# Nanobody mutations at the Snaclec A13 interface

The target was Snaclec A13 from *Macrovipera lebetinus*.

Target sequence: DQDCLPGWSFYEGHCYKVFNVKKTWEDAEKFCQKQSNGKHLATIEWLGKANFVAELVTLMKLETHVWIGLRVEDKRQQCSSHWTDGSAVSYENVVHNTKCFGLDQKTGYRTWVALRCELAYHFICMSRVPR

Starting nanobody, numbered sequentially along the chain: QVQLQESGGGLVQPGSSLRLSCAASGFNLEESAMHWVRQAPGKGPEWVSIIIGKGGLTNYATSVKGRFSISRDNPSKTLYLQMNSLRPEDSAVYYCARALQIGNRYSLPFEPGVYRGQGTQVTVSS

Predicted starting complex, target first:
């Protein structure tokens, strides 16, 4: 009933996989979306999920932070993102107003840590159980 | 002493709007990471939204994105959740929560030691 595809691990109605490649936050999210049953970077919002993920990461002997599916940005600036001459606000300004989150290696992956989105880390994808 | 008090819940019809409030005291709301979370009977906890930093950086759970808006008014020390186009699936007790923060590290929204108020009930039913 609760079978995930080979290489994916089941937890409470979803399947998870840590990938042993490093990507920026945006590239990791795109990678997850392209998996046959992976849809997004995983959301890890409570201790049960965090403990489960920490076990997966530890088994793989990863020694870096791990990207998760949380990015925050200033929504008010998106509505006025053009200069008066119609040109777009630079992408560097948009990037400086965002923070991306990973699981914190220093706490054994049991806290969120805010990181620059351009950094490359390992990551965890989440999907529904395949049909 | 940190104190959080949610209000503004109620019984409404599908498609309605509600604005939840969270009165905060005992800490600097402007500098804190704040969440809205919810829990329906018989279901696990669900993260809804976050606001962090002086710039008010935000994000939302996919299930509410485009319908809910988190904001805060720092002078009045009040956090808000504007909920539009409510659905029966949004029925839950809603909590505001202050993340524990050391530098760039944040506690999980449902960890022991994270302070949450007593919650406010939202029921969406025809």
């Amino acid at each position: 009933d609760q079978d995930c595809l080979p290489g994916w691990s089941f937890y409470e109605g979803h399947c998870y996989k840590v990938f042993n490649v490093k990507k920026t936050w945006e590239d990791a999210e795109k990678f997850c979306q392209k998996q046959s049953n992976g849809k997004h970077l995983a959301t890890i919002e409570w201790l049960g999920k965090a403990n489960f993920v920490a076990e997966l990461v530890t088994l793989m002997k990863l020694e870096t932070h791990v990207w998760i599916g949380l990015r925050v940005e200033d929504k008010r600036q998106q509505c006025s993102s053009h200069w008066t001459d119609g040109s777009a606000v630079s992408y560097e300004n948009v990037v400086h107003n965002t923070k991306c989150f990973g699981l914190d290696q220093k706490t054994g992956y049991r806290t969120w840590v805010a990181l620059r989105c351009e950094l490359a880390y390992h990551f965890i994808c989440m999907s529904r159980v395949p049909r | 002493q940190v104190q959080l008090q949610e209000s503004g819940g109620g019984l409404v019809q599908p498609g309605s709007s509600l604005r939840l409030s969270c009165a905060a005291s005992g800490f600097n709301l402007e500098e804190s990471a704040m969440h809205w979370v919810r829990q329906a009977p018989g279901k696990g906890p669900e993260w809804v939204s976050i606001i962090i930093g002086k710039g008010g950086l935000t994000n939302y759970a996919t299930s509410v994105k485009g319908r809910f808006s988190i904001s805060r008014d720092n002078p009045s020390k009040t956090l808000y959740l504007q909920m539009n186009s409510l659905r029966p699936e949004d029925s839950a007790v809603y909590y505001c929560a202050r993340a524990l923060q050391i530098g760039n590290r944040y506690s999980l929204p449902f960890e022991p030691g994270v302070y949450r108020g007593q919650g406010t009930q939202v029921t969406v039913s025809s």

All structures were predicted, and every outcome reflects their computed scores rather than measured binding.

## L57Y

The CDR2 mutation L57Y scored below the starting design, which remained the parent. L57 had rested against target V72, E73, D74, N97 and K99, whereas the variant had no reliably predicted pose. A rigid aromatic ring may have fitted this site poorly.

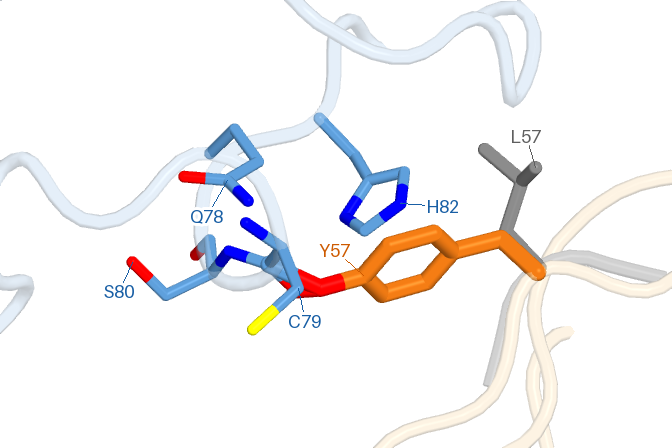
L57Y near target Q78, C79, S80 and H82, with the parent overlaid on the new pose (old side chain gray, new orange, target residues blue). Throughout, dashed lines are the polar contacts of just the one model drawn; the discussion ignores those that don't recur across predictions.

## G55K

G55K scored level with the parent and was not kept. The CDR2 glycine had only grazed target D74. Lysine reached target N97 but approached the similarly charged target R76, so repulsion may have offset the added packing.

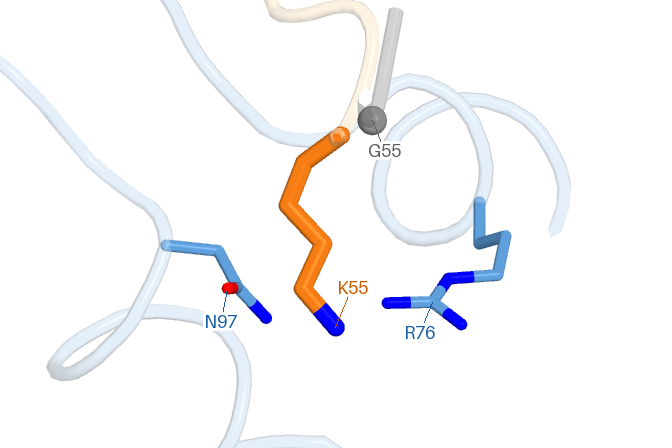
G55K with target R76 and N97.

## L57F+N104M+R105Y

Together, L57F+N104M+R105Y scored below the parent. Besides replacing the CDR2 leucine, they removed two polar CDR3 side chains: N104 had hydrogen-bonded to the backbone of target A114, and R105 had formed a salt bridge with target D104. The new pose was uncertain, and no single mutation could be blamed.

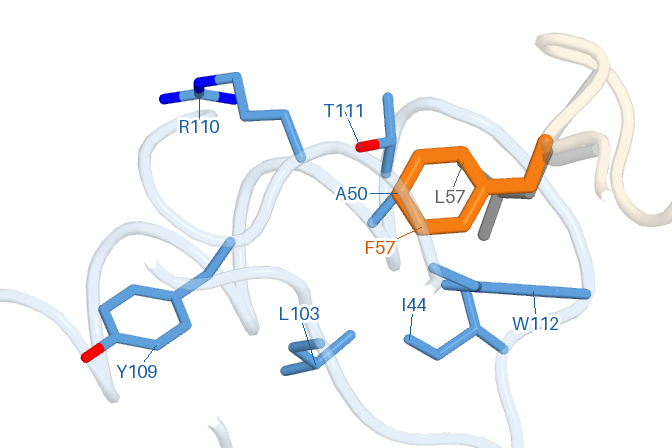
L57F near target I44, A50, L103 and W112, with the parent overlaid.

## T58P+N104Y+Y106L

The variant T58P+N104Y+Y106L scored below the parent. The original residues had made backbone hydrogen bonds with target E73, A114 and W112, respectively. Proline lacks an amide hydrogen and could have disturbed this pairing, but the combined changes and an unreliable pose left the cause open.

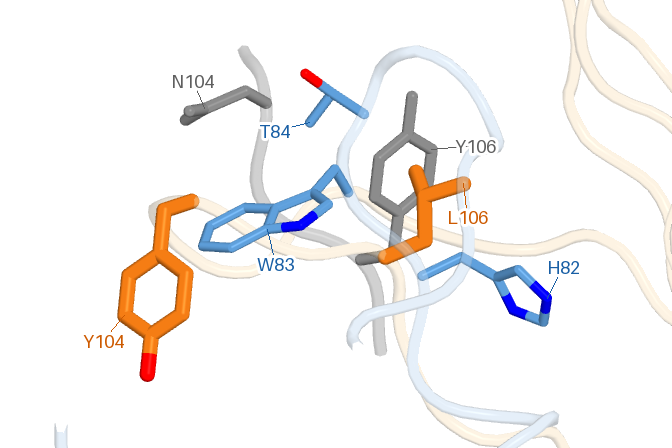
Y106L and N104Y near target H82, W83 and T84, with the parent overlaid.

## R105Y

On its own, R105Y scored below the parent. Arginine had lain against target V113 and paired with target D104. The variant could not be placed confidently, plausibly because neutral tyrosine could not replace that salt bridge.

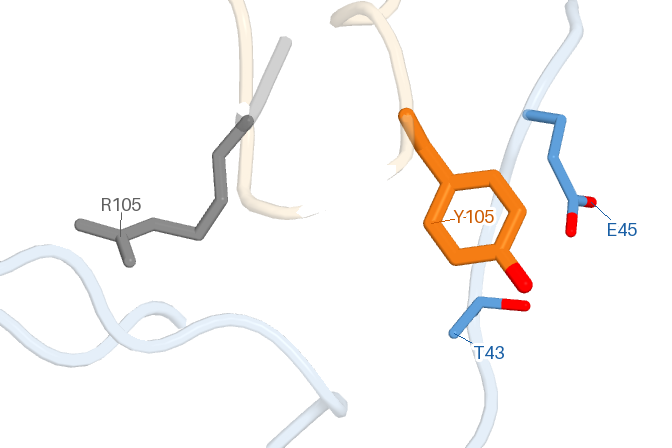
R105Y near target T43 and E45, with the parent overlaid.

## L57G

L57G put the score below the parent's. It removed the side chain that had spanned target V72 and K99, and no dependable pose emerged. Alongside L57Y, this suggested that the site favored a medium-sized aliphatic residue.

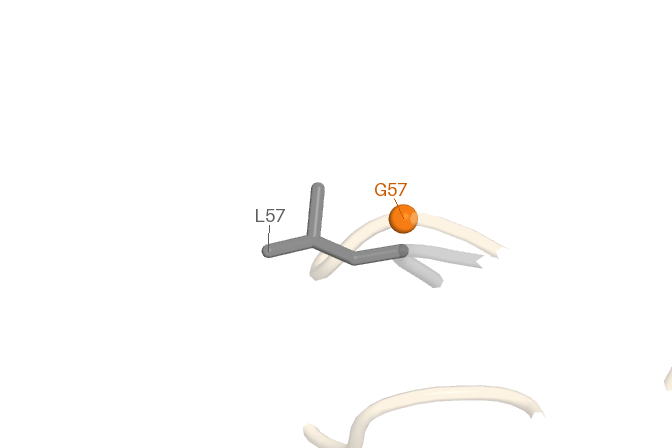
L57G, with the parent overlaid on the new pose.

## L57I+N104Y+E111F

The combination L57I+N104Y+E111F scored below the parent. It altered the branching at binder position 57, removed the amide bonded to target A114, and put a ring where E111 had skimmed target R110. Without a trustworthy pose, contacts could not explain the result.

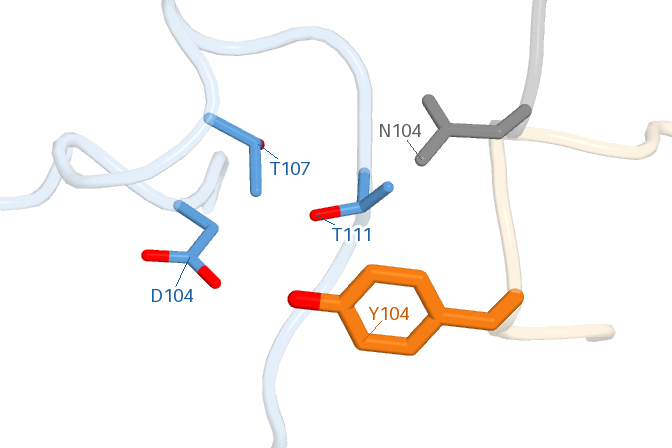
N104Y near target D104, T107 and T111, with the parent overlaid.

## Y106I+L108F+E111G

In CDR3, Y106I+L108F+E111G scored above the parent and replaced it. I106 preserved tyrosine's contact with target F101 and its backbone bond to target W112, while G111 made no lasting contact. Where L108 had touched target W46 and W112, F108 lay among target A50, L103, R110, T111 and W112. Framework W47 also gained a backbone bond to target E45. Fuller packing by phenylalanine was a plausible cause, although no variant isolated L108F.

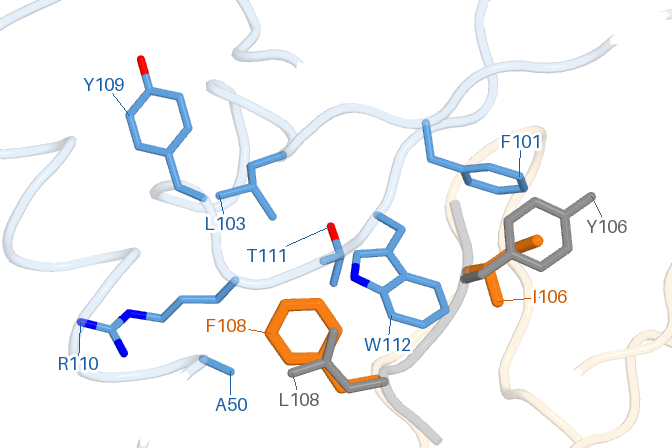
L108F and Y106I with target A50, F101, L103, R110 and W112.

## I52L+G55Y+N104F

I52L+G55Y+N104F scored below the new parent. I52 had contacted target V72 and F101, G55 had sat at the edge of the interface, and N104 had bonded to target A114. Added bulk or loss of the amide might have mattered, but the pose was too uncertain to tell.

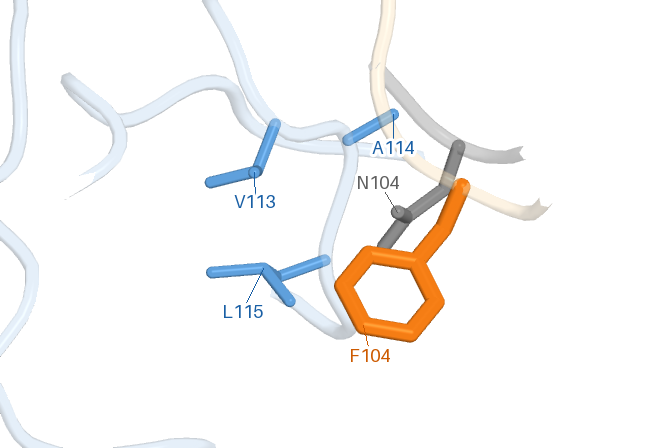
N104F with target V113, A114 and L115.

## I106L

With I106L, the score was essentially unchanged, and isoleucine stayed. Leucine kept the backbone bond to target W112 but lost contact with target F101, suggesting that isoleucine's packing there had contributed little.

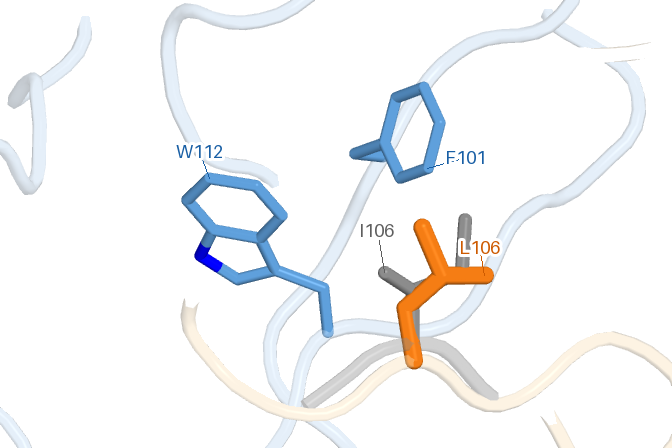
I106L with target F101 and W112.

## F108D

F108D scored below the parent. Aspartate formed a salt bridge with target R110 and still touched target W112, but gave up target A50, L103 and T111. The charge pair apparently could not compensate for removing a ring from this largely nonpolar patch.

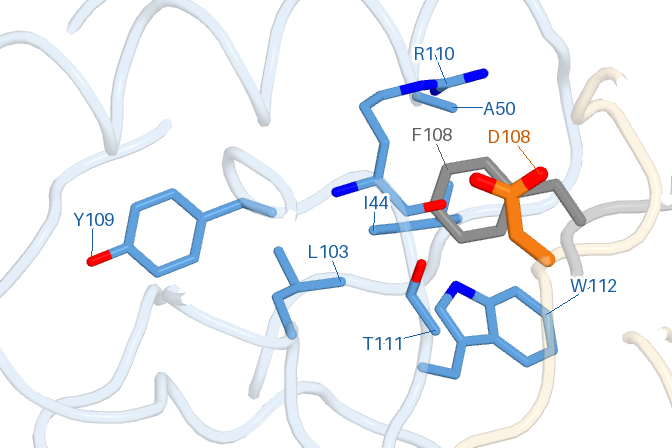
F108D with target A50, L103, R110, T111 and W112.

## T58I

The CDR2 mutation T58I scored above the parent and was carried forward. Threonine had made only marginal contact with target R71 and V72. Isoleucine leaned on target K75 and restored the backbone bond to target E73 seen in the starting design. Packing along the lysine's hydrocarbon stem may have steadied that pairing.

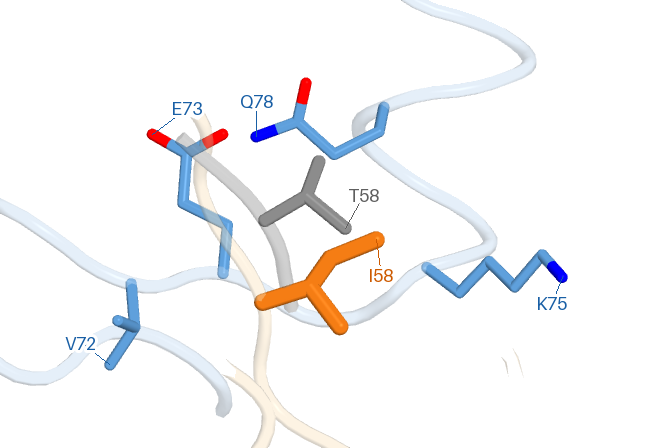
T58I with target V72, E73, K75 and Q78.

## I106Y

The reversion I106Y scored far above the parent and took its place. Both residues touched target F101 and bonded through their backbones to target W112, so the contacts did not explain the large gain. Tyrosine's flat ring may have suited these aromatic neighbors better.

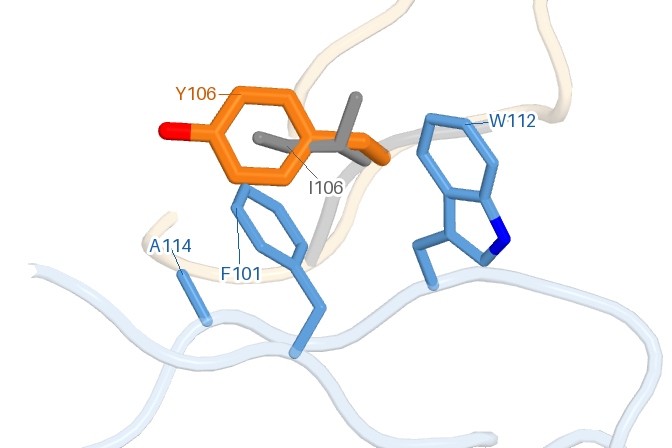
I106Y with target F101, W112 and A114.

## I58T

I58T scored far below the updated parent. The backbone bond to target E73 and the packing against target K75 both dwindled to glancing contacts. This supported the inference that isoleucine helped hold the CDR2 backbone against the target.

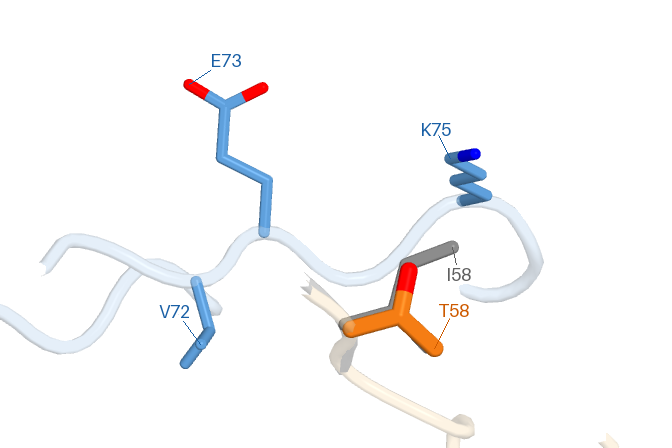
I58T with target V72, E73 and K75.

## N59M+R105V+Y106W

For N59M+R105V+Y106W, the score fell far below the parent's. M59 touched target L70 and R71 without asparagine's hydrogen bond to the R71 backbone. V105 met target T111 but lost the salt bridge to target D104, while W106 kept tyrosine's contacts. The lost polar interactions were likely contributors, though the three effects were not separated.

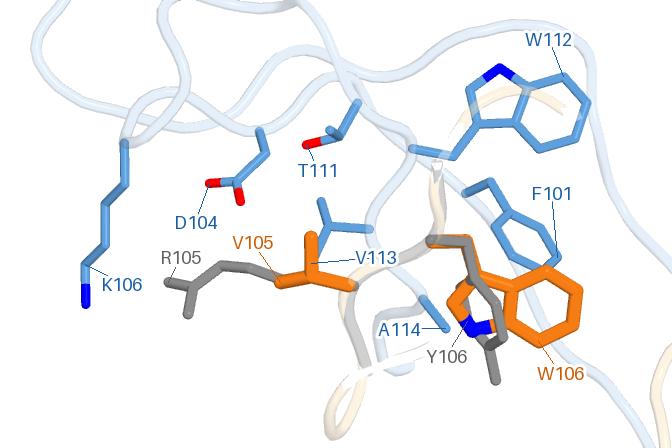
R105V and Y106W with target F101, D104, T111 and W112.

## Y106V

Y106V scored below the parent. Valine retained the contact with target F101 and the backbone bond to target W112, but binder F110 lost target I44 and A50. The smaller side chain may have changed how CDR3 was seated.

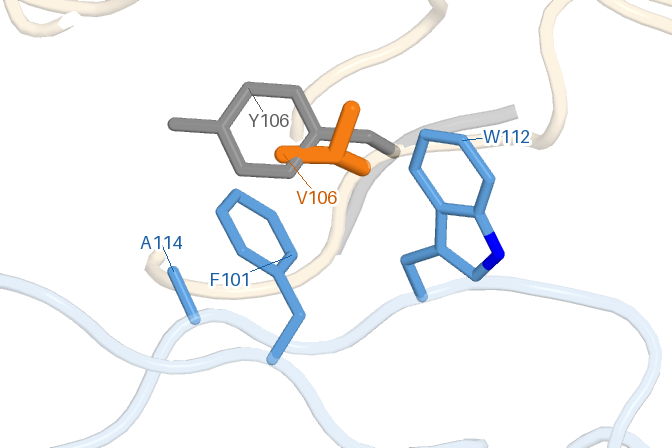
Y106V with target F101, W112 and A114.

## N59W

The single mutation N59W scored far below the parent. Tryptophan covered target L70, R71 and V72 but lost the hydrogen bond to the R71 backbone. Neighboring binder I58 also lost its interactions with target E73 and K75, suggesting that the bulky ring displaced this stretch of CDR2.

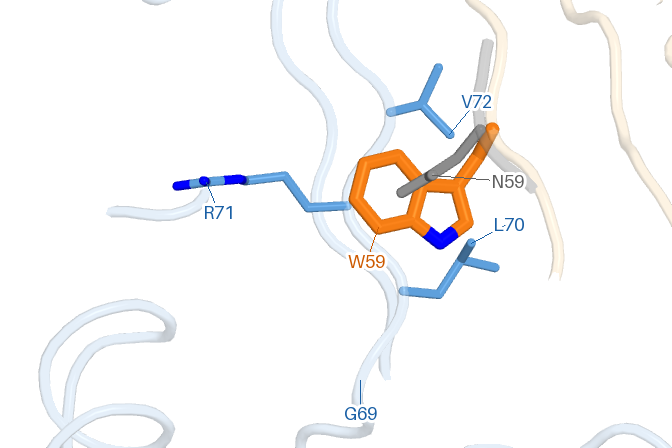
N59W with target G69, L70, R71 and V72.

## Y106M

Y106M left the score far below the parent's. Methionine kept tyrosine's contacts and added packing against target W112, so local contacts offered no explanation. Framework W47, however, lost its backbone bond to target E45 and its contact with target W112, possibly reflecting a wider shift in the pose.

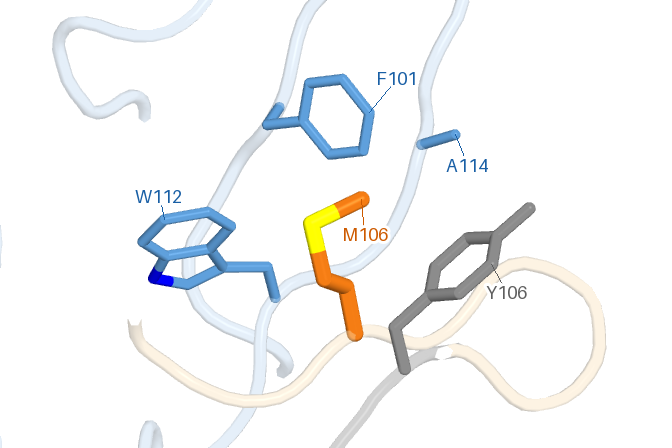
Y106M with target F101, W112 and A114.

## F110Y

F110Y scored about the same as the parent and was not adopted. Both CDR3 rings lay against target I44, E45, W46, L47 and A50. Tyrosine added contact with target W112 and a hydrogen bond to the backbone of target I44, perhaps offset by the cost of removing water from its hydroxyl.

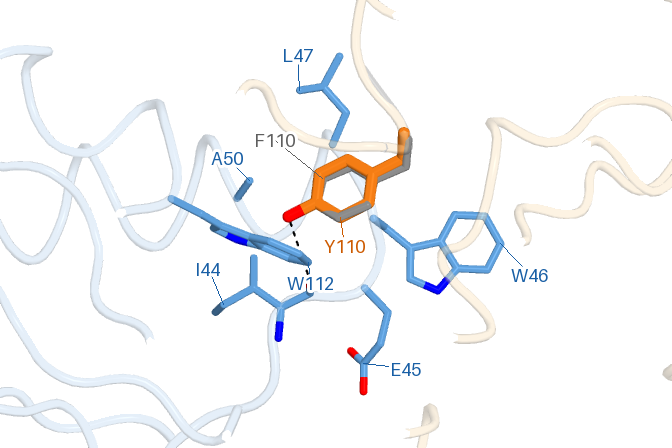
F110Y with target I44, E45, W46, L47, A50 and W112.

## T58I+L108F+E111G

The best design carried T58I+L108F+E111G. It scored far above the starting nanobody, and its interface was predicted with confidence.

Final sequence: QVQLQESGGGLVQPGSSLRLSCAASGFNLEESAMHWVRQAPGKGPEWVSIIIGKGGLINYATSVKGRFSISRDNPSKTLYLQMNSLRPEDSAVYYCARALQIGNRYSFPFGPGVYRGQGTQVTVSS

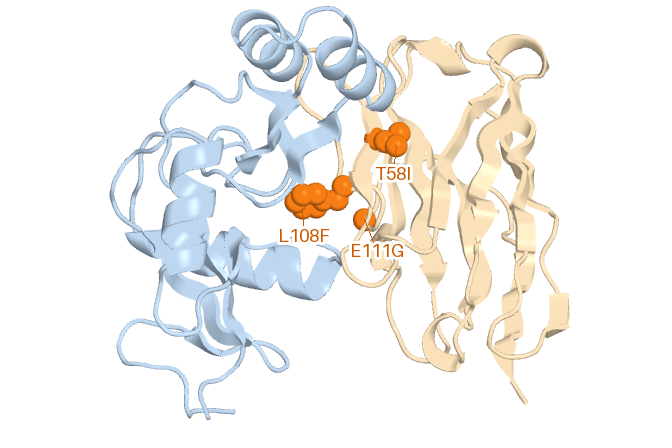
The whole final complex, with the target pale blue, the binder pale orange and side chains that differ from the start as orange spheres.

In CDR2, the predictions favored aliphatic packing combined with hydrogen bonds to the target backbone: leucine at 57 against target V72 and K99, isoleucine at 58 beside target E73 and K75, and a small amide at 59 bonded to target R71.

In CDR3, they favored arginine at 105 opposite target D104, tyrosine at 106 against target F101, and phenylalanine at 108 on the patch around target A50, L103 and W112. Either phenylalanine or tyrosine served at 110. Binder N104, bonded to target A114, was retained, although it was only ever replaced alongside other mutations.

The predictions disfavored glycine or tyrosine at binder position 57, threonine at 58, a bulky ring at 59, loss of the positive charge at 105, nonaromatic replacements at 106 and aspartate at 108. Extra contacts alone did not ensure stronger predicted binding, particularly when they came at the expense of existing hydrogen bonds or aromatic packing.